Side-chain replacements in a minibinder for a TfoX N-terminal domain

The target is a TfoX N-terminal domain-containing protein from Actinomycetota. Its site combines a hydrophobic patch around Met29, Phe30, Phe36, Phe46 and Met78 with basic residues such as Lys11, Arg27, Arg76 and Lys110.

Target sequence: MDLPKHSDEAKERFRSLVTPAPGVEVRPMFGSVGAFVNGTMFAGLFGADVGVKLDEAGLEELRALPGSGPFGPEGRPMGGWLSLPAELDDTARSAWVDRARDHVATLPPKVRKPKRQAPRRPERA

The 63-residue binder meets this site with two helices and the loop between them.

Starting binder: PKLTKKVLKQIWEKALVEYMENHVEIMGKKFDIDKMSEKQTKEGDMKVLKEIIEKYIKEYLNQ

A model of the two together, with the target as the first chain:
């Protein structure tokens, strides 16, 4: 019944994959890290795996990549999640993490506190 | 019903998944998570996970 151990290097690399945005937080979790949007986790570090929560289309695309796999405890893989292939570079990993954020941001929030959002002002040429 | 090693592993994994999927909601009900240090967060994580495991053990034994 042991949780995986996580190096500081692995945690800092994971933090670098998460694009800063309103409503997005990276929080410590069991000596690891998770990324949350509006209180719902969309990416996390578990053991050596970076996992992402995706819609069905995203899961189909990721599952087709060699080296993807289940995410979470071995006996109870988390539904709606897959681990990223270890061979992806950080740019590709961040793109999958961004896609997961966008998917999860459409889901009902799971936070106790109300969201506080500044008005968004897109930069335009 | 017996608490075998296999059953305890299943309970542990179920509790861990539930907590990972609902981390902010569960912690936010018990703590002011925006004001917790990293050390306090780790201690709270372990406390809450233990409580979830104990709940599932009780449910299992009361079948």
């Amino acid at each position: 019944m042991d949780l995986p151990k996580h190096s500081d290097e692995a945690k800092e690399r994971f933090r670098s994959l998460v694009t800063p945005a309103p409503g997005v937080e990276v929080r410590p979790m069991f000596g690891s890290v998770g990324a949350f949007v509006n209180g719902t986790m969309f990416a996390g570090l578990f053991g050596a795996d970076v996992g992402v929560k995706l819609d069905e289309a995203g899961l189909e695309e990721l599952r087709a990549l060699p080296g993807s796999g289940p995410f979470g405890p071995e006996g109870r893989p988390m539904g709606g999640w897959l681990s990223l292939p270890a061979e992806l570079d950080d740019t590709a990993r961040s793109a999958w993490v961004d896609r997961a954020r966008d998917h999860v941001a459409t889901l009902p929030p799971k936070v106790r506190k109300p969201k506080r959002q500044a008005p968004r002002r897109p930069e335009r040429a | 019903p017996k608490l075998t090693k296999k059953v305890l592993k299943q309970i542990w994994e179920k509790a861990l998944v539930e907590y990972m999927e609902n981390h902010v909601e569960i912690m936010g009900k018990k703590f002011d998570i925006d004001k917790m240090s990293e050390k306090q967060t780790k201690e709270g994580d372990m406390k809450v996970l233990k409580e979830i495991i104990e709940k599932y053990i009780k449910e299992y034994l009361n079948q």

All structures and binding effects here are computed estimates that await experimental confirmation. Each mutant is built on the best design so far, and every replacement is in the binder.

The first mutant changes Trp12 to Phe, Tyr19 to Phe and Lys42 to Phe. Trp12 rests on the target's Met1 and Leu3 and Tyr19 on its Phe30, while Lys42 has no stable partner. Incorporating these replacements is predicted to boost affinity greatly, and all three are carried forward. Phe12 keeps Met1 and Phe19 keeps Phe30; Phe42 now meets the target's Phe30 and Gly31, and the binder's Met20 also reaches Phe30. Fuller burial of that ring is a plausible cause, though no replacement is tested alone.

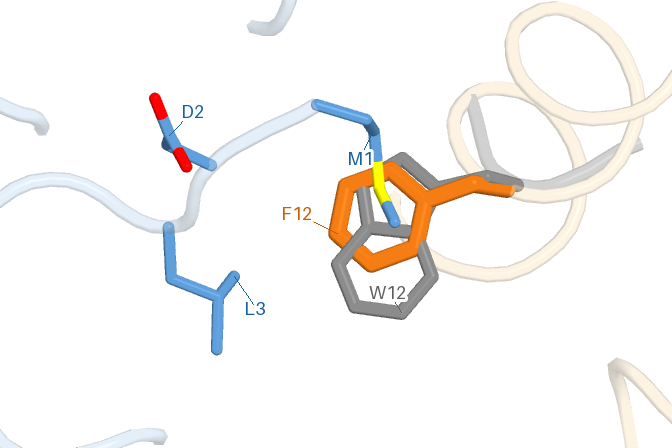
Trp12 to Phe beside the target's Met1, Asp2 and Leu3, with the old side chain gray, the new one orange and target residues blue. These views use one predicted model apiece and draw its polar contacts as dashes; the text follows the consensus of the predictions, so the two can differ.

Next come Glu38 to Val and Asp45 to Met, in the second helix. Glu38 forms a salt bridge with the target's Lys11 and touches Pro28; Asp45 lies against the target's Phe30 and hydrogen-bonds to its backbone. For this binder, predicted association is strongly disfavored relative to the best design so far. No reliable complex emerges, perhaps because hydrophobic side chains cannot replace those polar links.

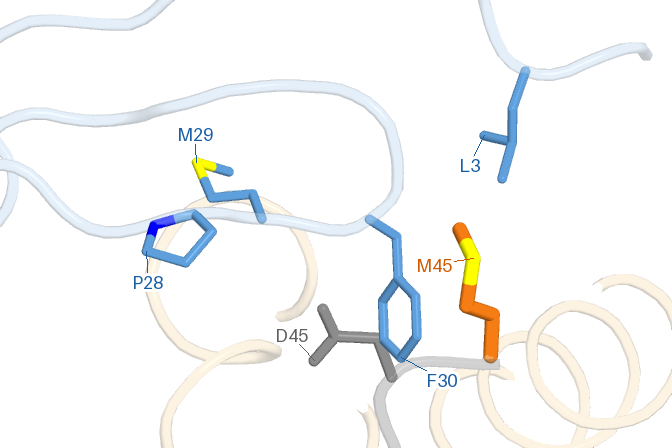
Asp45 to Met near the target's Leu3, Pro28, Met29 and Phe30.

Another mutant takes Asn22 to Asp, Asp32 to Asn and Leu49 to Thr. Asn22 grazes the target's Lys110, Asp32 has no lasting contact, and Leu49 leans on the target's Phe30. The prediction places it far below the best design so far. The new residues have the same partners, but the binder's Met20 loses Phe30 and Phe46, and its Phe42 loses Gly31. A smaller, more polar Thr49 may loosen the hydrophobic cluster.

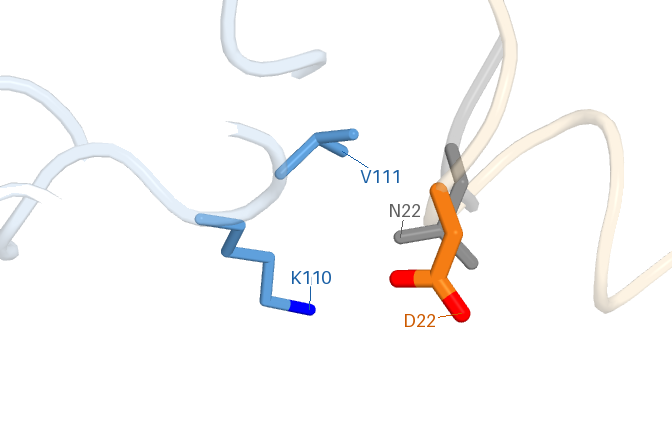
Asn22 to Asp beside the target's Lys110 and Val111.

Now Met20 goes to Leu, Phe42 to Gln and Asp45 to Ile. All three original residues touch the target's Phe30, with Met20 also reaching Phe46 and Met78, and Phe42 reaching Gly31. This mutant should, by prediction, bind far less avidly than the best design so far. Its placement is uncertain. Reshaping Met20, removing an aromatic ring and giving up Asp45's hydrogen bond could each contribute.

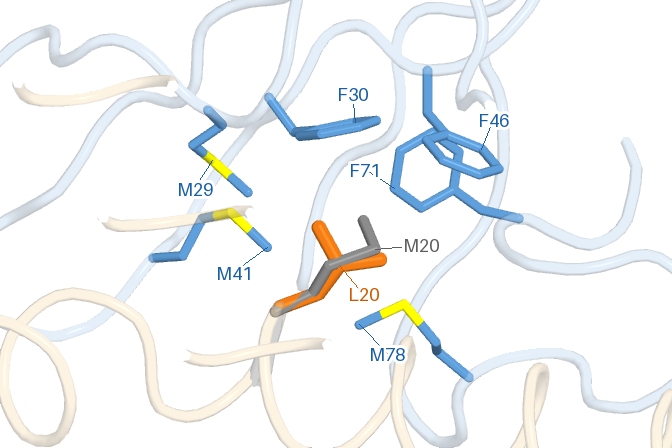
Met20 to Leu among the target's Met29, Phe30, Met41, Phe46, Phe71 and Met78.

The next mutant pairs Met20 to Arg with Thr41 to Val. Met20 sits in the hydrophobic patch, and Thr41 touches the target's Pro28. With these changes, the binder is expected to bind much less readily. Val41 keeps Pro28. Arg20 retains Phe30 and Phe46, trades Met78 for Met29, and hydrogen-bonds to the backbone of the target's Leu45. That bond probably cannot repay the cost of burying a charge.

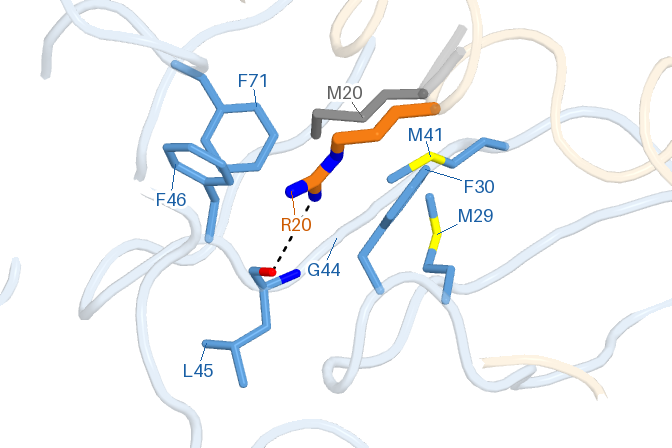
Met20 to Arg among the target's Met29, Phe30, Met41, Leu45 and Phe46.

Glu13 to Arg comes with Thr41 to Trp and Asp45 to Phe. Glu13 lies against the target's Pro73 and Gly75, hydrogen-bonding to the Gly75 backbone, while Thr41 and Asp45 meet Pro28 and Phe30. Incorporating these replacements is predicted to reduce affinity sharply. The binder finds no dependable position. Two large rings may crowd the interface, and Arg13 would put positive charge near the target's Arg76.

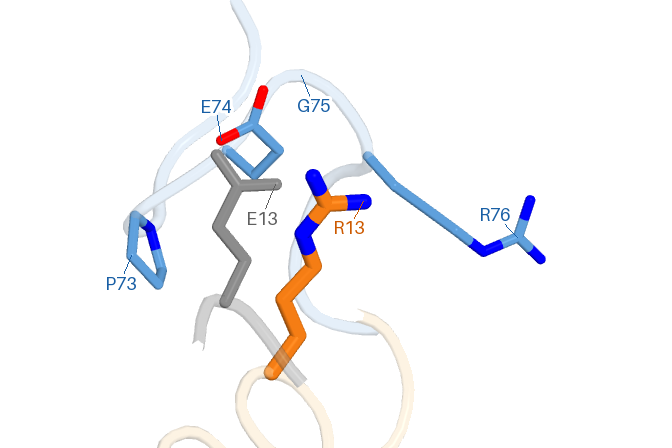
Glu13 to Arg beside the target's Pro73, Glu74, Gly75 and Arg76.

Then Lys14 goes to Glu and Ile33 to Tyr. Lys14 rests against the target's Arg76, and Ile33, in the loop, against its Arg27. For this mutant, modelled association is disfavored relative to the best design so far. The binder shifts: Glu14 forms salt bridges with the target's Arg76 and Arg116, Tyr33 keeps Arg27 and hydrogen-bonds to the Pro28 backbone, and contacts appear at the target's Ala118 and Pro119. These apparent gains do not explain the result.

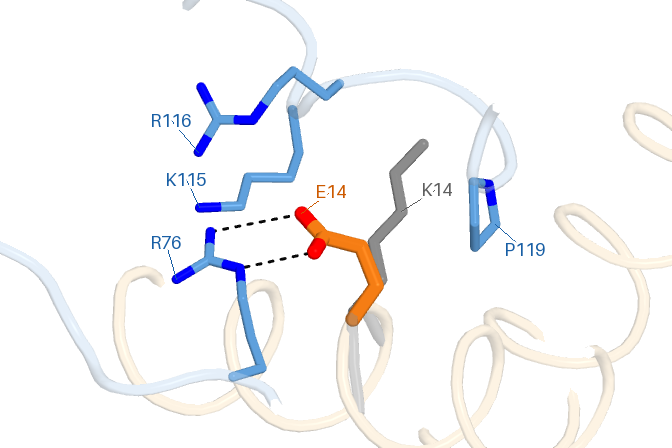
Lys14 to Glu near the target's Arg76, Lys115, Arg116 and Pro119, with the old binder laid onto the new pose.

Val24 to Leu is combined with Phe31 to Tyr. Val24 touches the target's Phe36 and Gly39, while Phe31 has no regular partner. The prediction places this mutant above the best design so far, and both replacements are carried forward. Leu24 keeps both contacts and extends to the target's Arg27, whereas Tyr31 still makes no consistent contact. Leucine's extra reach is the likelier explanation, although Tyr31 could act through the binder's own fold.

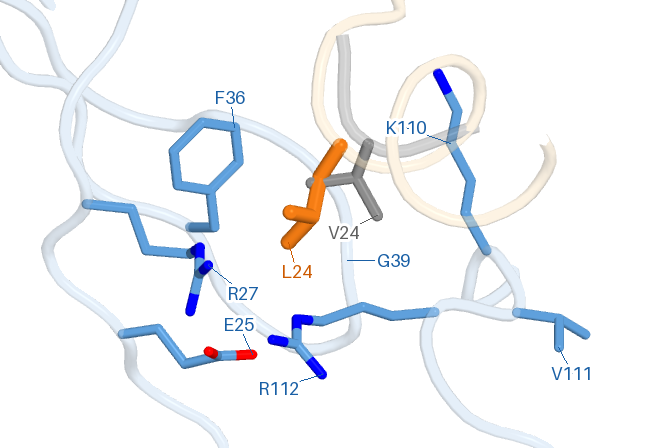
Val24 to Leu near the target's Arg27, Phe36, Gly39 and Lys110.

The following mutant has Glu25 to Gln and Ile33 to Leu. The binder's Glu25 touches the target's Lys110; Ile33 now lies against Arg27 and Arg112, with a backbone hydrogen bond to Arg27. This mutant is expected to bind far less avidly than the best design so far. No trustworthy complex is found. Either the lost charge or the altered branching in the loop might be responsible.

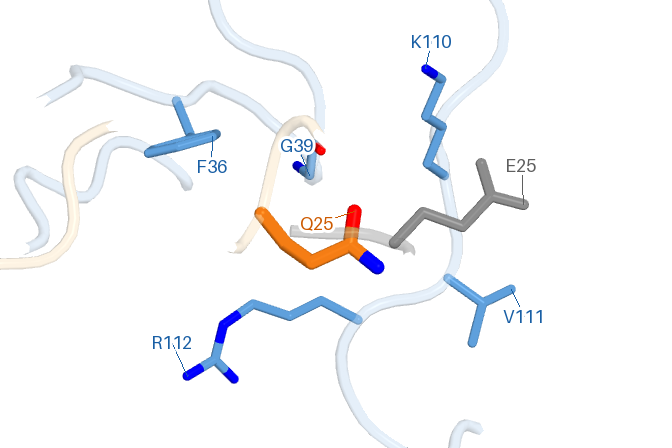
Glu25 to Gln near the target's Phe36, Lys110, Val111 and Arg112, with the mutant laid onto the earlier design's pose.

Next are His23 to Asn, Thr41 to Ile and Asp45 to Glu. His23 touches the target's Met29, Phe30 and Phe36, Thr41 its Pro28, and Asp45 its Phe30. The modelled binder binds about as before, so the changes are not kept. Asn23 loses Phe30 and the binder's Phe12 loses Leu3, but Ile41 keeps Pro28, and Glu45 preserves the bond to the Phe30 backbone while adding Met29. Retaining a carboxylate may be why position 45 tolerates this change.

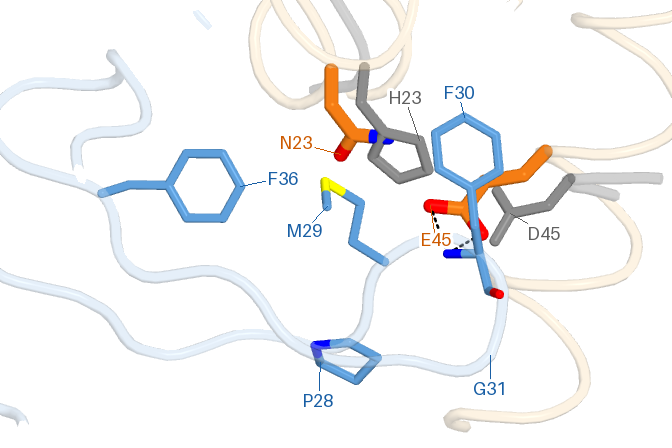
Asp45 to Glu and His23 to Asn around the target's Pro28, Met29, Phe30, Gly31 and Phe36.

In the first helix, Leu16 goes to Phe, Met20 to Phe and Glu25 to Ala. Leu16 fits among the target's Leu3, Phe30, Phe46 and Pro73, Met20 shares both phenylalanines, and Glu25 touches Lys110. Incorporating these replacements is predicted to cut affinity heavily. No convincing arrangement results. Two rigid rings may overfill a space that suits aliphatic chains.

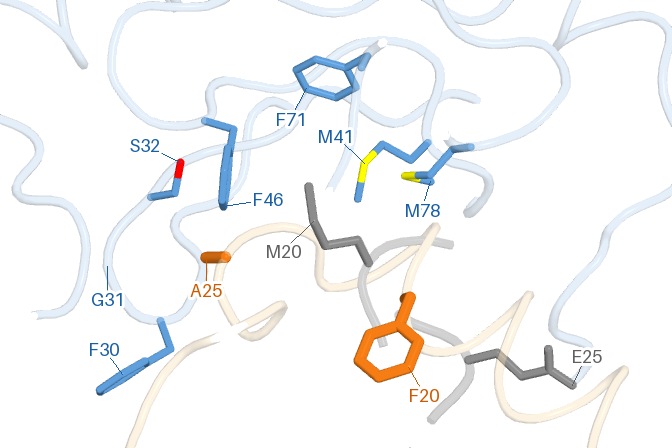
Met20 to Phe and Glu25 to Ala, shown with the target's Phe30, Met41, Phe46, Phe71 and Met78.

His23 to Asn returns, now with Gln40 to Glu. His23 spans the target's Met29, Phe30 and Phe36, while Gln40 has no persistent contact. For this binder, computed association is disfavored relative to the best design so far. Asn23 again loses Phe30, and Glu40 gains no partner. The lost contact may carry a cost that Ile41 or Glu45 offset earlier, though an indirect effect of Glu40 is also possible.

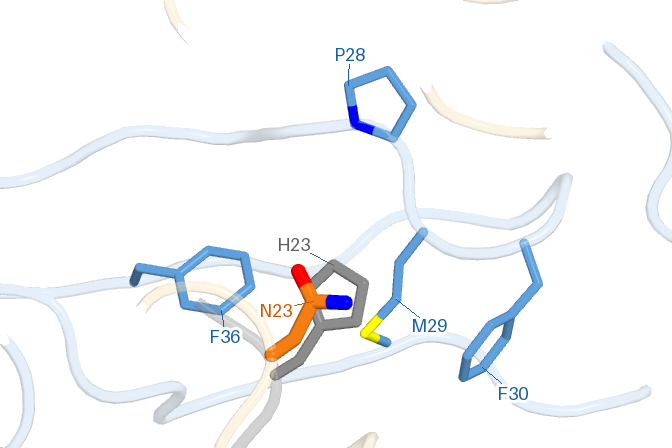
His23 to Asn beside the target's Pro28, Met29, Phe30 and Phe36.

Glu25 to Gln also reappears, with Gly44 to Ala. Glu25 touches the target's Lys110, and Gly44 has no steady partner. The prediction places this mutant roughly level with the best design so far, which stays unchanged. Gln25 keeps Lys110, and Ala44 adds no contact. The charge at 25 therefore seems dispensable, pointing to Ile33 to Leu as the likelier problem in the earlier pairing.

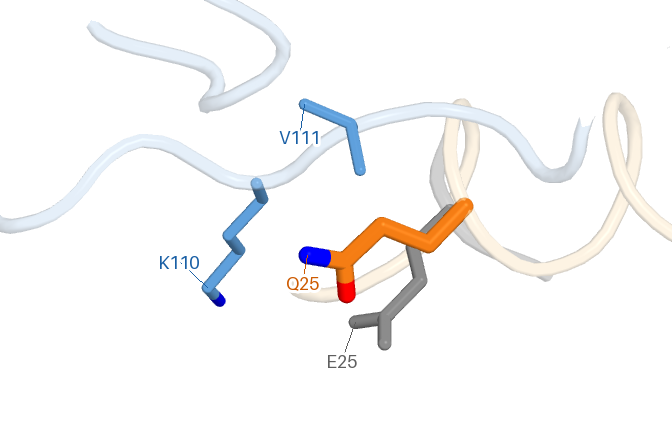
Glu25 to Gln beside the target's Lys110 and Val111.

Another mutant takes His23 to Phe, Ile33 to His and Glu38 to Arg. His23 meets the hydrophobic patch, Ile33 the target's Arg27 and Arg112, and Glu38 its Lys11 and Pro28. It is expected to bind far less avidly than the best design so far. Phe23 loses Phe30, His33 lets go of the target, and the binder's Asp34 loses its salt bridges to both arginines. Arg38 pairs with the target's Asp8 but sits near the like-charged Lys11. Loop detachment and repulsion probably both contribute.

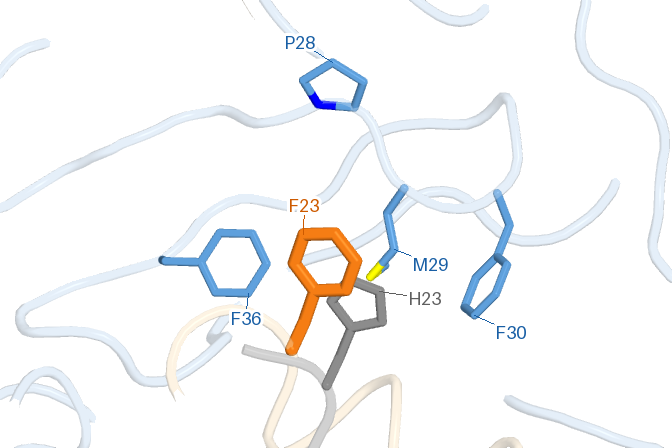
His23 to Phe beside the target's Pro28, Met29, Phe30 and Phe36.

Asp34 to Trp is paired with Glu38 to Gln. Asp34 bridges to the target's Arg27 and Arg112, despite lying near the target's acidic Glu25, and Glu38 bridges to Lys11. The resulting binder is predicted to bind much less readily. Its position cannot be assigned with confidence. Removing both negative charges likely leaves this basic edge without suitable partners.

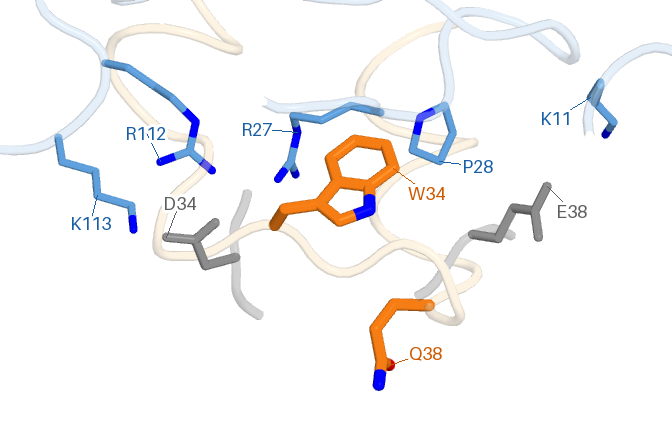
Asp34 to Trp and Glu38 to Gln near the target's Lys11, Arg27, Pro28 and Arg112, with the mutant laid onto the earlier design's pose.

Now Phe12 goes to Tyr, Glu13 to Leu and Val17 to Tyr. Phe12 touches the target's Met1 and Leu3, Glu13 its Pro73 and Gly75, and Val17 its Pro73, Arg76 and Met78. Incorporating these replacements is predicted to reduce affinity greatly. Tyr17 adds a hydrogen bond to the Arg76 backbone, and salt bridges form elsewhere. However, Tyr12 loses Leu3, Leu13 exchanges its contacts and backbone bond for Arg76, and the binder's Leu16 loses Leu3 and Phe46. Poorer central packing may outweigh the polar gains.

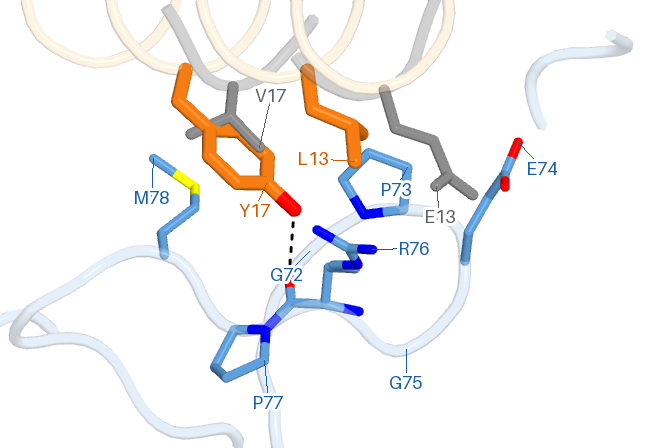
Val17 to Tyr and Glu13 to Leu along the target's loop from Gly72 to Met78.

The best design overall carries Phe12, Phe19, Leu24, Tyr31 and Phe42. It is predicted to bind far better than the starting binder, through a confidently modelled interface.

Final binder: PKLTKKVLKQIFEKALVEFMENHLEIMGKKYDIDKMSEKQTFEGDMKVLKEIIEKYIKEYLNQ

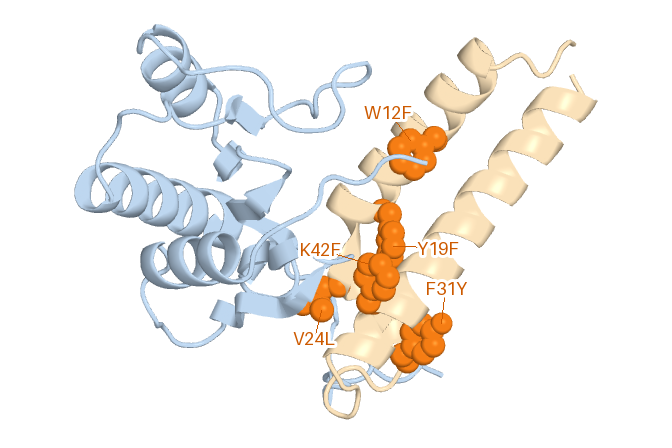
The final complex, with the target pale blue, the binder pale orange and side chains that differ from the start as orange spheres.

The predictions favor enclosing the target's Phe30 with the binder's aromatic Phe19 and Phe42, aliphatic Leu16 and flexible Met20, supported by His23 and Met46. Phe12 covers the target's Met1 and Leu3, compact Val17 meets its Pro73 and Met78, and Leu24 spans Phe36 and Arg27. Around this core, they favor Ile33 in the loop, acids at 34 and 38 facing the target's arginines and Lys11, and carboxylates at 13 and 45 for hydrogen bonds to its backbone. Position 25 appears to accept glutamine.

They disfavor charge or altered shape at 20, extra bulk at 16 and 17, threonine at 49, hydrophobic residues at 45, and loss of the loop's contacts or the acidic anchors. Because the replacements come in groups, each preference is an inference, but added polar contacts repeatedly fail to improve predicted binding when the existing fit is disturbed.